Researcher: The problem at this site is to complement a mostly helical surface where charged side chains surround a tyrosine and a leucine. The target is an HI0074 family nucleotidyltransferase substrate binding protein from Prevotellaceae, or possibly one domain of it.

Target: MTNDSVEPRWHQRLATFRKALARLGEVVELHRTRPLTALEKDGMVQRFEYTQELAWKVLKNYLEYQGEIRLGGSRDTIRQAFAMGIIANTDPWFDMLESRNETSHVYDEDTEEDVIDKIMVTFYPILCELQQSLTDLENKD

Starting 69-residue minibinder: QSIENLINNVILLFEDFEEALKNLEEAANDEGSSEGSQRRAIRFYIALAEFNLENIVEVLREIKEKAEQ

Predicted complex (target, then binder):
């Protein structure tokens, strides 16, 4: 009786995270080919915000699946993910947590441009690394 | 992917959709936040809810396709 395989929740959350990351990636690629319009910049930030939320959900589901029950918050989740080798560096993940609070309706083009630059240089790449790490773990599972 | 796993996926997506709606309600009722902060939270939770809903519809269509075989 091995028709199995009720998938764990983190596998299904990983699939959702992949879709969100792919949508963010479309705007990232567009930015590499031409300047974004104001509407497209708003869209990139919005896609980043919910992709980050989904990244937190899948990380938490994976850690719960591994038996981690002492998750005190986002910073503890980052430290535990690093200790387990899921992420390579905590600093950009801490930076990503702080930048989420910088995206707002404040009418300041420089703040939005700073967040977009961080997405392009740092945040999108580490989200892609997470997706790859979790995919490797899914394949061993 | 089995139909059972697809149904479980829809259930999980629906849980996330419900959570987004709950957070939207809390944001709309948050009397302590600035007007700008409140509007940003509302926009975010609407976008998250829409994303989950789109995925729910997509997976339901996949189940329908498998059930017709």
């Amino acid at each position: 009786m091995t028709n199995d395989s009720v998938e764990p929740r983190w596998h299904q959350r990983l699939a959702t995270f992949r879709k969100a990351l792919a949508r963010l990636g479309e705007v990232v690629e567009l930015h590499r080919t031409r300047p974004l319009t104001a509407l497209e910049k708003d869209g990139m930030v919005q896609r980043f915000e919910y992709t980050q939320e989904l990244a937190w959900k899948v990380l938490k589901n994976y850690l719960e699946y591994q038996g981690e029950i002492r998750l005190g918050g986002s910073r503890d989740t980052i430290r535990q993910a690093f200790a387990m080798g899921i992420i390579a560096n905590t600093d950009p993940w801490f930076d990503m947590l702080e930048s989420r609070n910088e995206t707002s309706h404040v009418y300041d083009e420089d703040t939005e441009e700073d967040v977009i630059d961080k997405i392009m240089v740092t945040f999108y790449p580490i989200l892609c690394e997470l997706q790859q790490s979790l995919t490797d773990l899914e394949n061993k599972d | 992917q089995s139909i059972e796993n697809l149904i479980n996926n829809v259930i999980l997506l629906f849980e996330d959709f419900e959570e987004a709606l709950k957070n939207l309600e809390e944001a709309a009722n948050d009397e302590g936040s600035s007007e700008g902060s409140q509007r940003r939270a509302i926009r975010f939770y609407i976008a998250l809810a829409e994303f989950n809903l789109e995925n729910i519809v997509e997976v339901l269509r996949e189940i329908k396709e498998k059930a017709e075989q």

Modeller: Every structure and binding effect discussed here is predicted by computation, not measured.

Researcher: What does p.Asp16His do in the binder's first helix?

Modeller: It scores far below the starting design. Asp16 forms salt bridges with target Arg13 and Lys57, and the mutant has no reliable placement on the target. Histidine is mostly uncharged, so it probably cannot replace an acid between these basic residues.

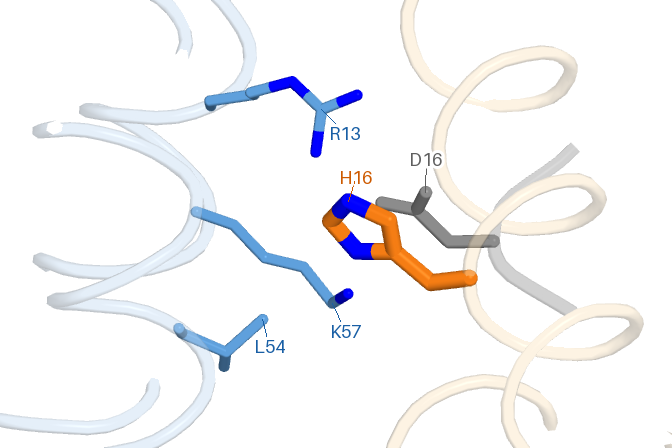
p.Asp16His beside target Arg13, Leu54 and Lys57, with the old side chain gray, the new one orange and target residues blue. Dashes in these pictures mark polar contacts in a single prediction; the text goes by what most predictions agree on, which may be fewer bonds.

Researcher: And p.Arg39Gln, in the second helix?

Modeller: It scores level with the start, which remains the running best. Neither side chain keeps a lasting contact with the target, so the interface has little to lose.

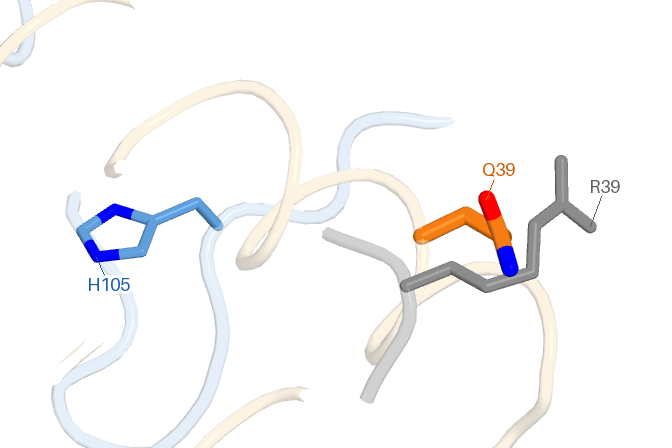
p.Arg39Gln with target His105.

Researcher: What about p.Phe51Asp, further along that helix?

Modeller: That scores far below the running best. The Phe51 ring nestles among target Thr16, Lys19, Ala20, Arg23, Tyr50 and Leu54, whereas the mutant's binding mode is uncertain. A short, charged group is probably costly to bury against these nonpolar surfaces, even with basic residues nearby.

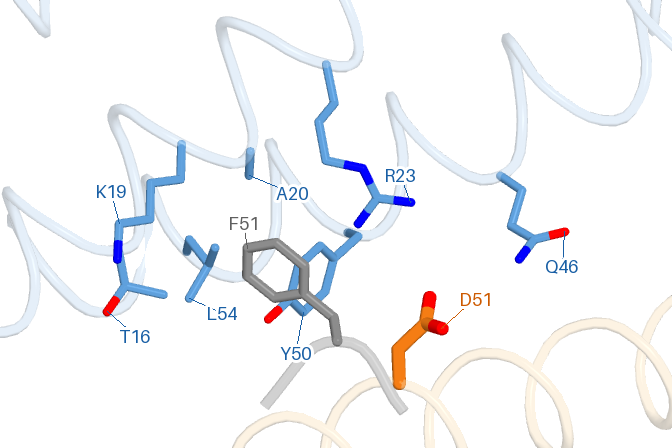
p.Phe51Asp amid target Thr16, Lys19, Ala20, Arg23, Gln46, Tyr50 and Leu54.

Researcher: And a neutral amide there, p.Phe51Gln?

Modeller: It scores below the running best. Gln51 retains only target Tyr50, and the binder shifts. Binder Asn55 gains a hydrogen bond to Tyr50, but the salt bridges from Arg40 to target Glu49 and from Glu54 to target Arg23 disappear. Both substitutions suggest this pocket needs a large hydrophobic group.

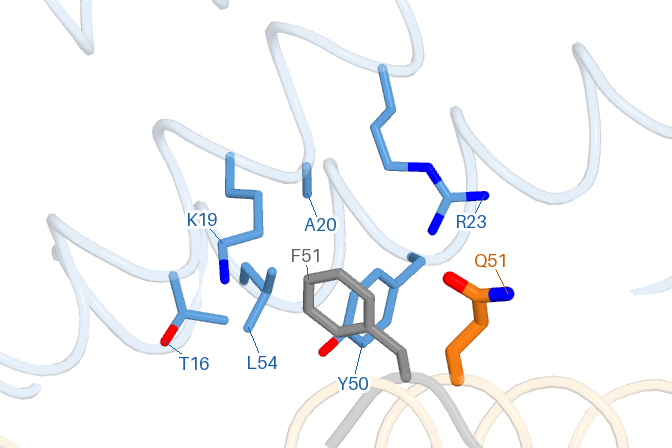
p.Phe51Gln amid target Thr16, Lys19, Ala20, Arg23, Tyr50 and Leu54.

Researcher: How does p.Leu12Asn fare in the first helix?

Modeller: The mutant scores about even with the running best. Leu12 lies against target Arg9, Gln12 and Arg13; asparagine gives up Arg13 but hydrogen-bonds to Gln12. Binder Asp16 also trades target Lys57 for Arg9. Gains and losses seem to balance.

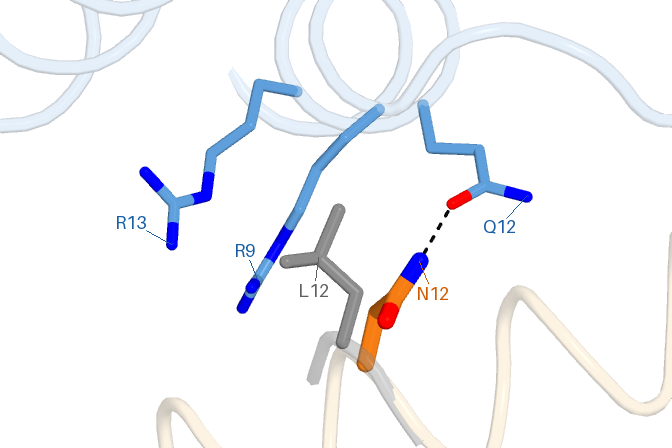
p.Leu12Asn with target Arg9, Gln12 and Arg13.

Researcher: What comes of p.Leu48Phe in the second helix?

Modeller: It scores above the start and becomes the running best. Leu48 only grazes target Tyr50 and Glu53, while phenylalanine rests against both and reaches Leu54. The larger ring plausibly fills spare room, outweighing the loss of binder Arg40's salt bridge to target Glu49.

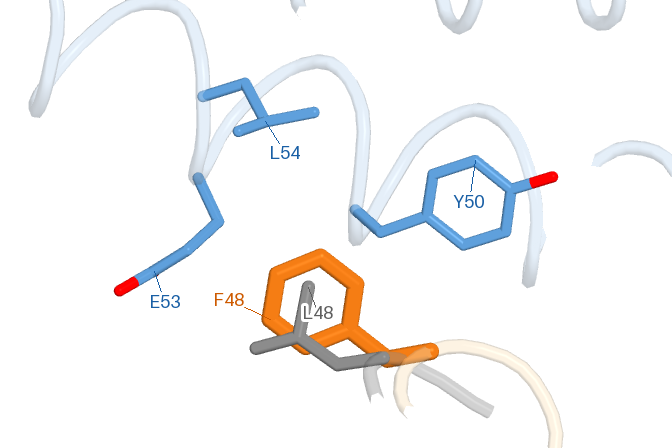
p.Leu48Phe with target Tyr50, Glu53 and Leu54.

Researcher: With Phe48 in place, what about p.Leu12Asp + p.Arg40Ile?

Modeller: Together they score far below the running best. Asp12 forms a salt bridge with target Arg9 but loses Gln12 and Arg13. In the running best, Arg40 hydrogen-bonds to the target's His105 backbone, touches Val106 and Tyr107, and pairs with Glu112; isoleucine keeps only Tyr107. Either mutation could be responsible.

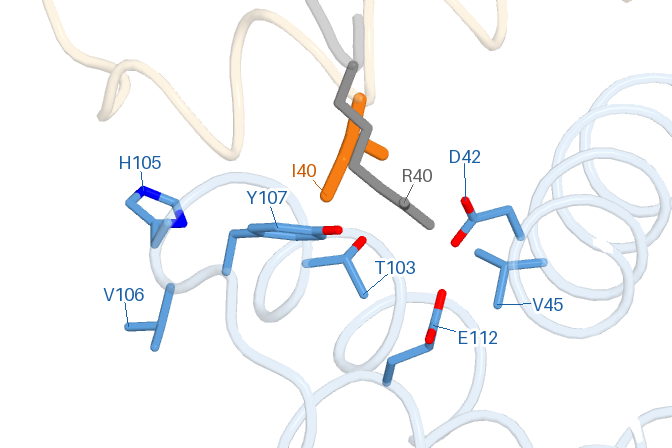
p.Arg40Ile with target Asp42, Val45, Thr103, His105, Val106, Tyr107 and Glu112.

Researcher: And p.Asn9Leu + p.Phe48Met, one in each helix?

Modeller: This pair scores on a par with the running best and is not kept. Leu9 settles against target Gln12, which Asn9 only brushes, while Met48 holds target Tyr50 and Glu53 but loses Leu54. A gain may offset a loss, or both mutations may matter little.

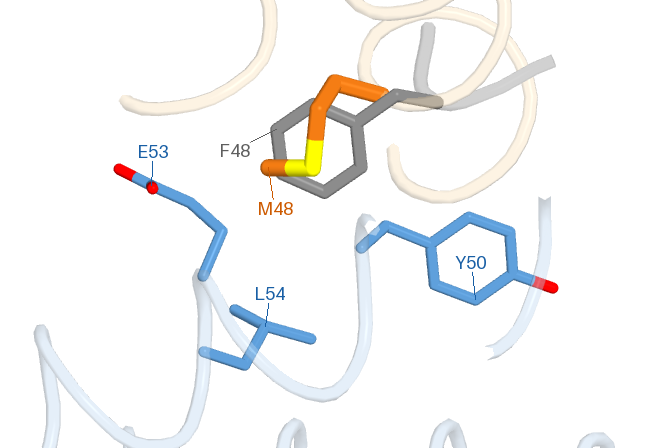
p.Phe48Met with target Tyr50, Glu53 and Leu54.

Researcher: What happens with p.Asn9Tyr + p.Leu12Phe?

Modeller: The mutant scores above the running best and replaces it. Unlike the loosely engaged asparagine, Tyr9 lies against target Gln12 and Ala15 and hydrogen-bonds to Thr16, including its backbone. Phe12 keeps leucine's partners, target Arg9, Gln12 and Arg13, and aromatic faces generally suit arginine. Binder Asn55 gains a hydrogen bond to target Lys19, while Asn5 loses contacts. The credit belongs to the pair.

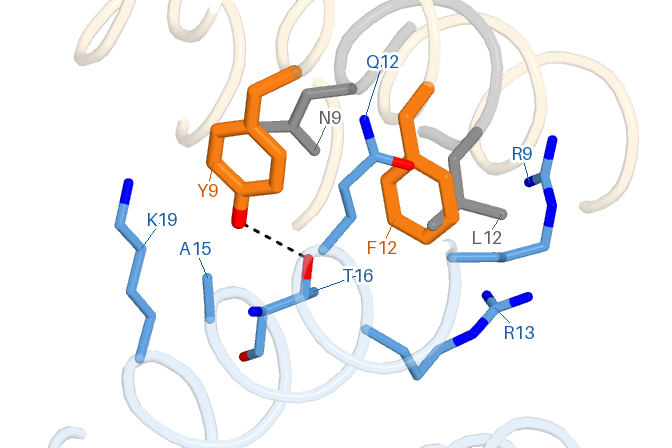
p.Asn9Tyr + p.Leu12Phe with target Arg9, Gln12, Arg13, Ala15, Thr16 and Lys19.

Researcher: What if two rings gain hydroxyls, in p.Phe12Tyr + p.Phe44Tyr?

Modeller: That scores below the running best. Tyr12 loses target Gln12, and Tyr44, in the second helix, keeps target Glu49 and Tyr50 but loses Glu53. Neither hydroxyl finds a hydrogen bond to the target, so one or both may disturb the fit without repayment.

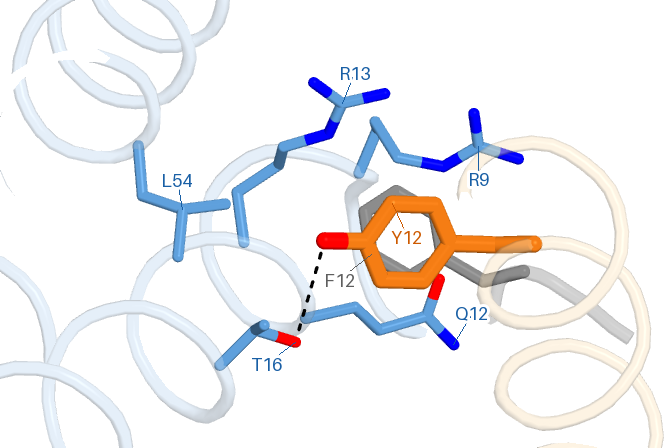
p.Phe12Tyr with target Arg9, Gln12, Arg13, Thr16 and Leu54.

Researcher: And p.Ser37Glu, early in the second helix?

Modeller: It scores much the same as the running best, so serine stays. Ser37 has no persistent partner, whereas glutamate reaches target His105, and binder Glu58 gains a salt bridge to target Arg23. These peripheral additions apparently count for little.

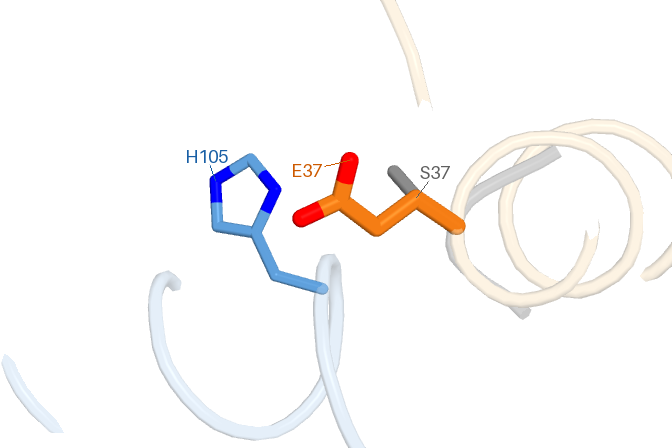
p.Ser37Glu with target His105.

Researcher: How about p.Asn8Ser + p.Tyr9Asn?

Modeller: The combination scores below the running best. Ser8 hydrogen-bonds to target Gln12, which Asn8 hardly reaches, but Asn9 lacks tyrosine's contacts with target Ala15 and Thr16. Binder Asn55 also lets go of target Lys19. This fits a useful role for Tyr9, though the serine's effect cannot be separated.

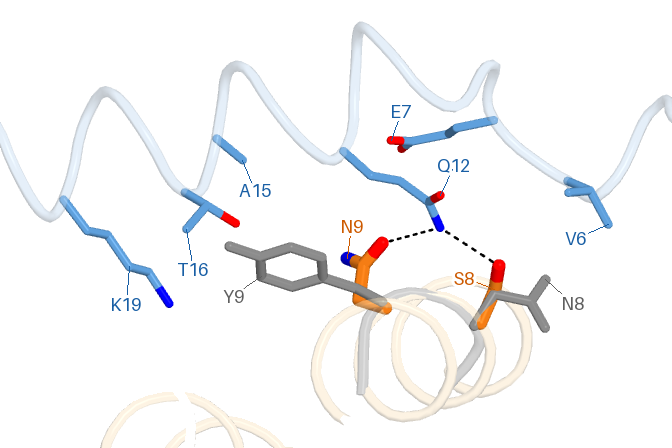
p.Asn8Ser + p.Tyr9Asn with target Val6, Glu7, Gln12, Ala15, Thr16 and Lys19.

Researcher: What does p.Tyr9Glu + p.Phe51Leu give?

Modeller: It scores far below the running best, with no dependable bound structure. Both rings that meet target Thr16 go at once. Leucine may underfill the pocket by target Tyr50 and Leu54, and glutamate may be a poor substitute against Ala15, but their shares are unknown.

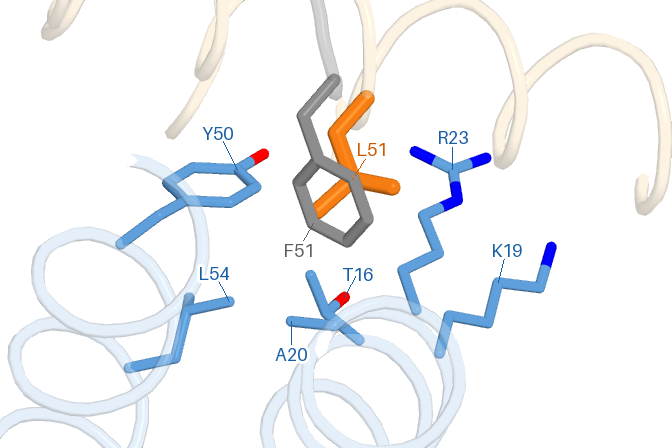
p.Phe51Leu amid target Thr16, Lys19, Ala20, Arg23, Tyr50 and Leu54.

Researcher: And p.Phe44Leu alone?

Modeller: Here the mutant scores roughly level, and phenylalanine stays. Leu44 keeps target Glu49 and Tyr50 and exchanges Glu53 for Gln46, which binder Ala47 stops touching. A hydrophobic side chain seems sufficient here, aromatic or not.

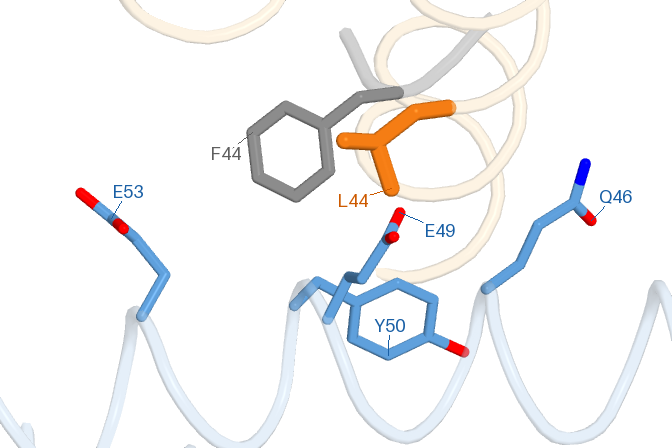
p.Phe44Leu with target Gln46, Glu49, Tyr50 and Glu53.

Researcher: What about p.Phe44Leu + p.Asn55Gln?

Modeller: These score below the running best. Leu44 again holds target Glu49 and Tyr50, and Gln55, late in the second helix, touches and hydrogen-bonds to target Lys19 just as asparagine does. Since Leu44 alone is neutral, suspicion falls on glutamine, at least in this combination, but the contacts do not show why.

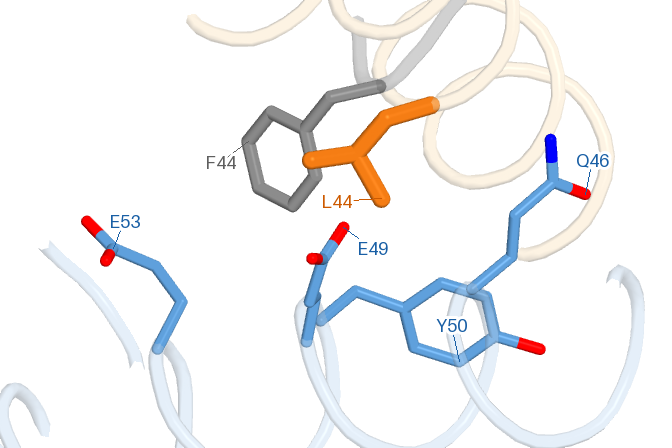
p.Phe44Leu, from the double mutant, with target Gln46, Glu49, Tyr50 and Glu53.

Researcher: And p.Asn55Val?

Modeller: It scores above the running best and is kept. Valine stays against target Lys19 without asparagine's hydrogen bond, and binder Arg40 loses one to the target's Thr103 backbone. The contacts alone do not explain the gain; perhaps a compact nonpolar group better suits lysine's hydrocarbon stem.

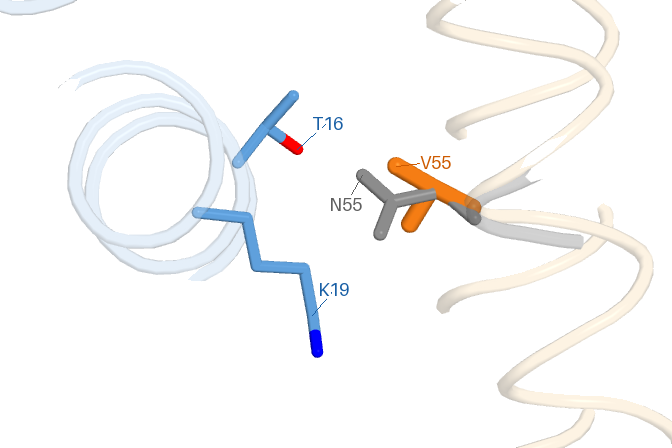
p.Asn55Val with target Thr16 and Lys19.

Researcher: Which design is best overall?

Modeller: It carries p.Asn9Tyr + p.Leu12Phe + p.Leu48Phe + p.Asn55Val, scores far above the start, and has a confidently predicted interface.

Its sequence: QSIENLINYVIFLFEDFEEALKNLEEAANDEGSSEGSQRRAIRFYIAFAEFNLEVIVEVLREIKEKAEQ

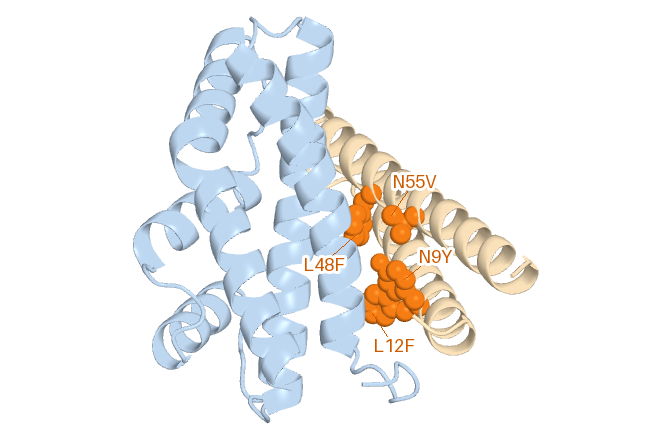
The final complex, with the target pale blue, the binder pale orange and side chains that differ from the start as orange spheres.

Researcher: What does this target want from a binder?

Modeller: The predictions favor a hydrophobic center around target Tyr50 and Leu54: binder Phe51 in the pocket, Phe48 beside it, and phenylalanine or leucine at 44. They favor Tyr9 and Phe12 together along the target helix running through Arg9 and Thr16, and a compact valine at 55 against target Lys19.

Around that center, binder acids meet target bases: Glu15 with Arg9, Asp16 with Arg13, Glu19 with Lys57, Glu54 with Arg23 and Glu58 with Lys19. Of these, only Asp16 is probed, and it appears important. Binder positions 37 and 39 look tolerant.

The predictions argue against polar residues at binder position 51 and histidine at 16 and, less firmly because they come in pairs, against replacing Tyr9 or Arg40, adding hydroxyls at 12 and 44, or putting glutamine at 55.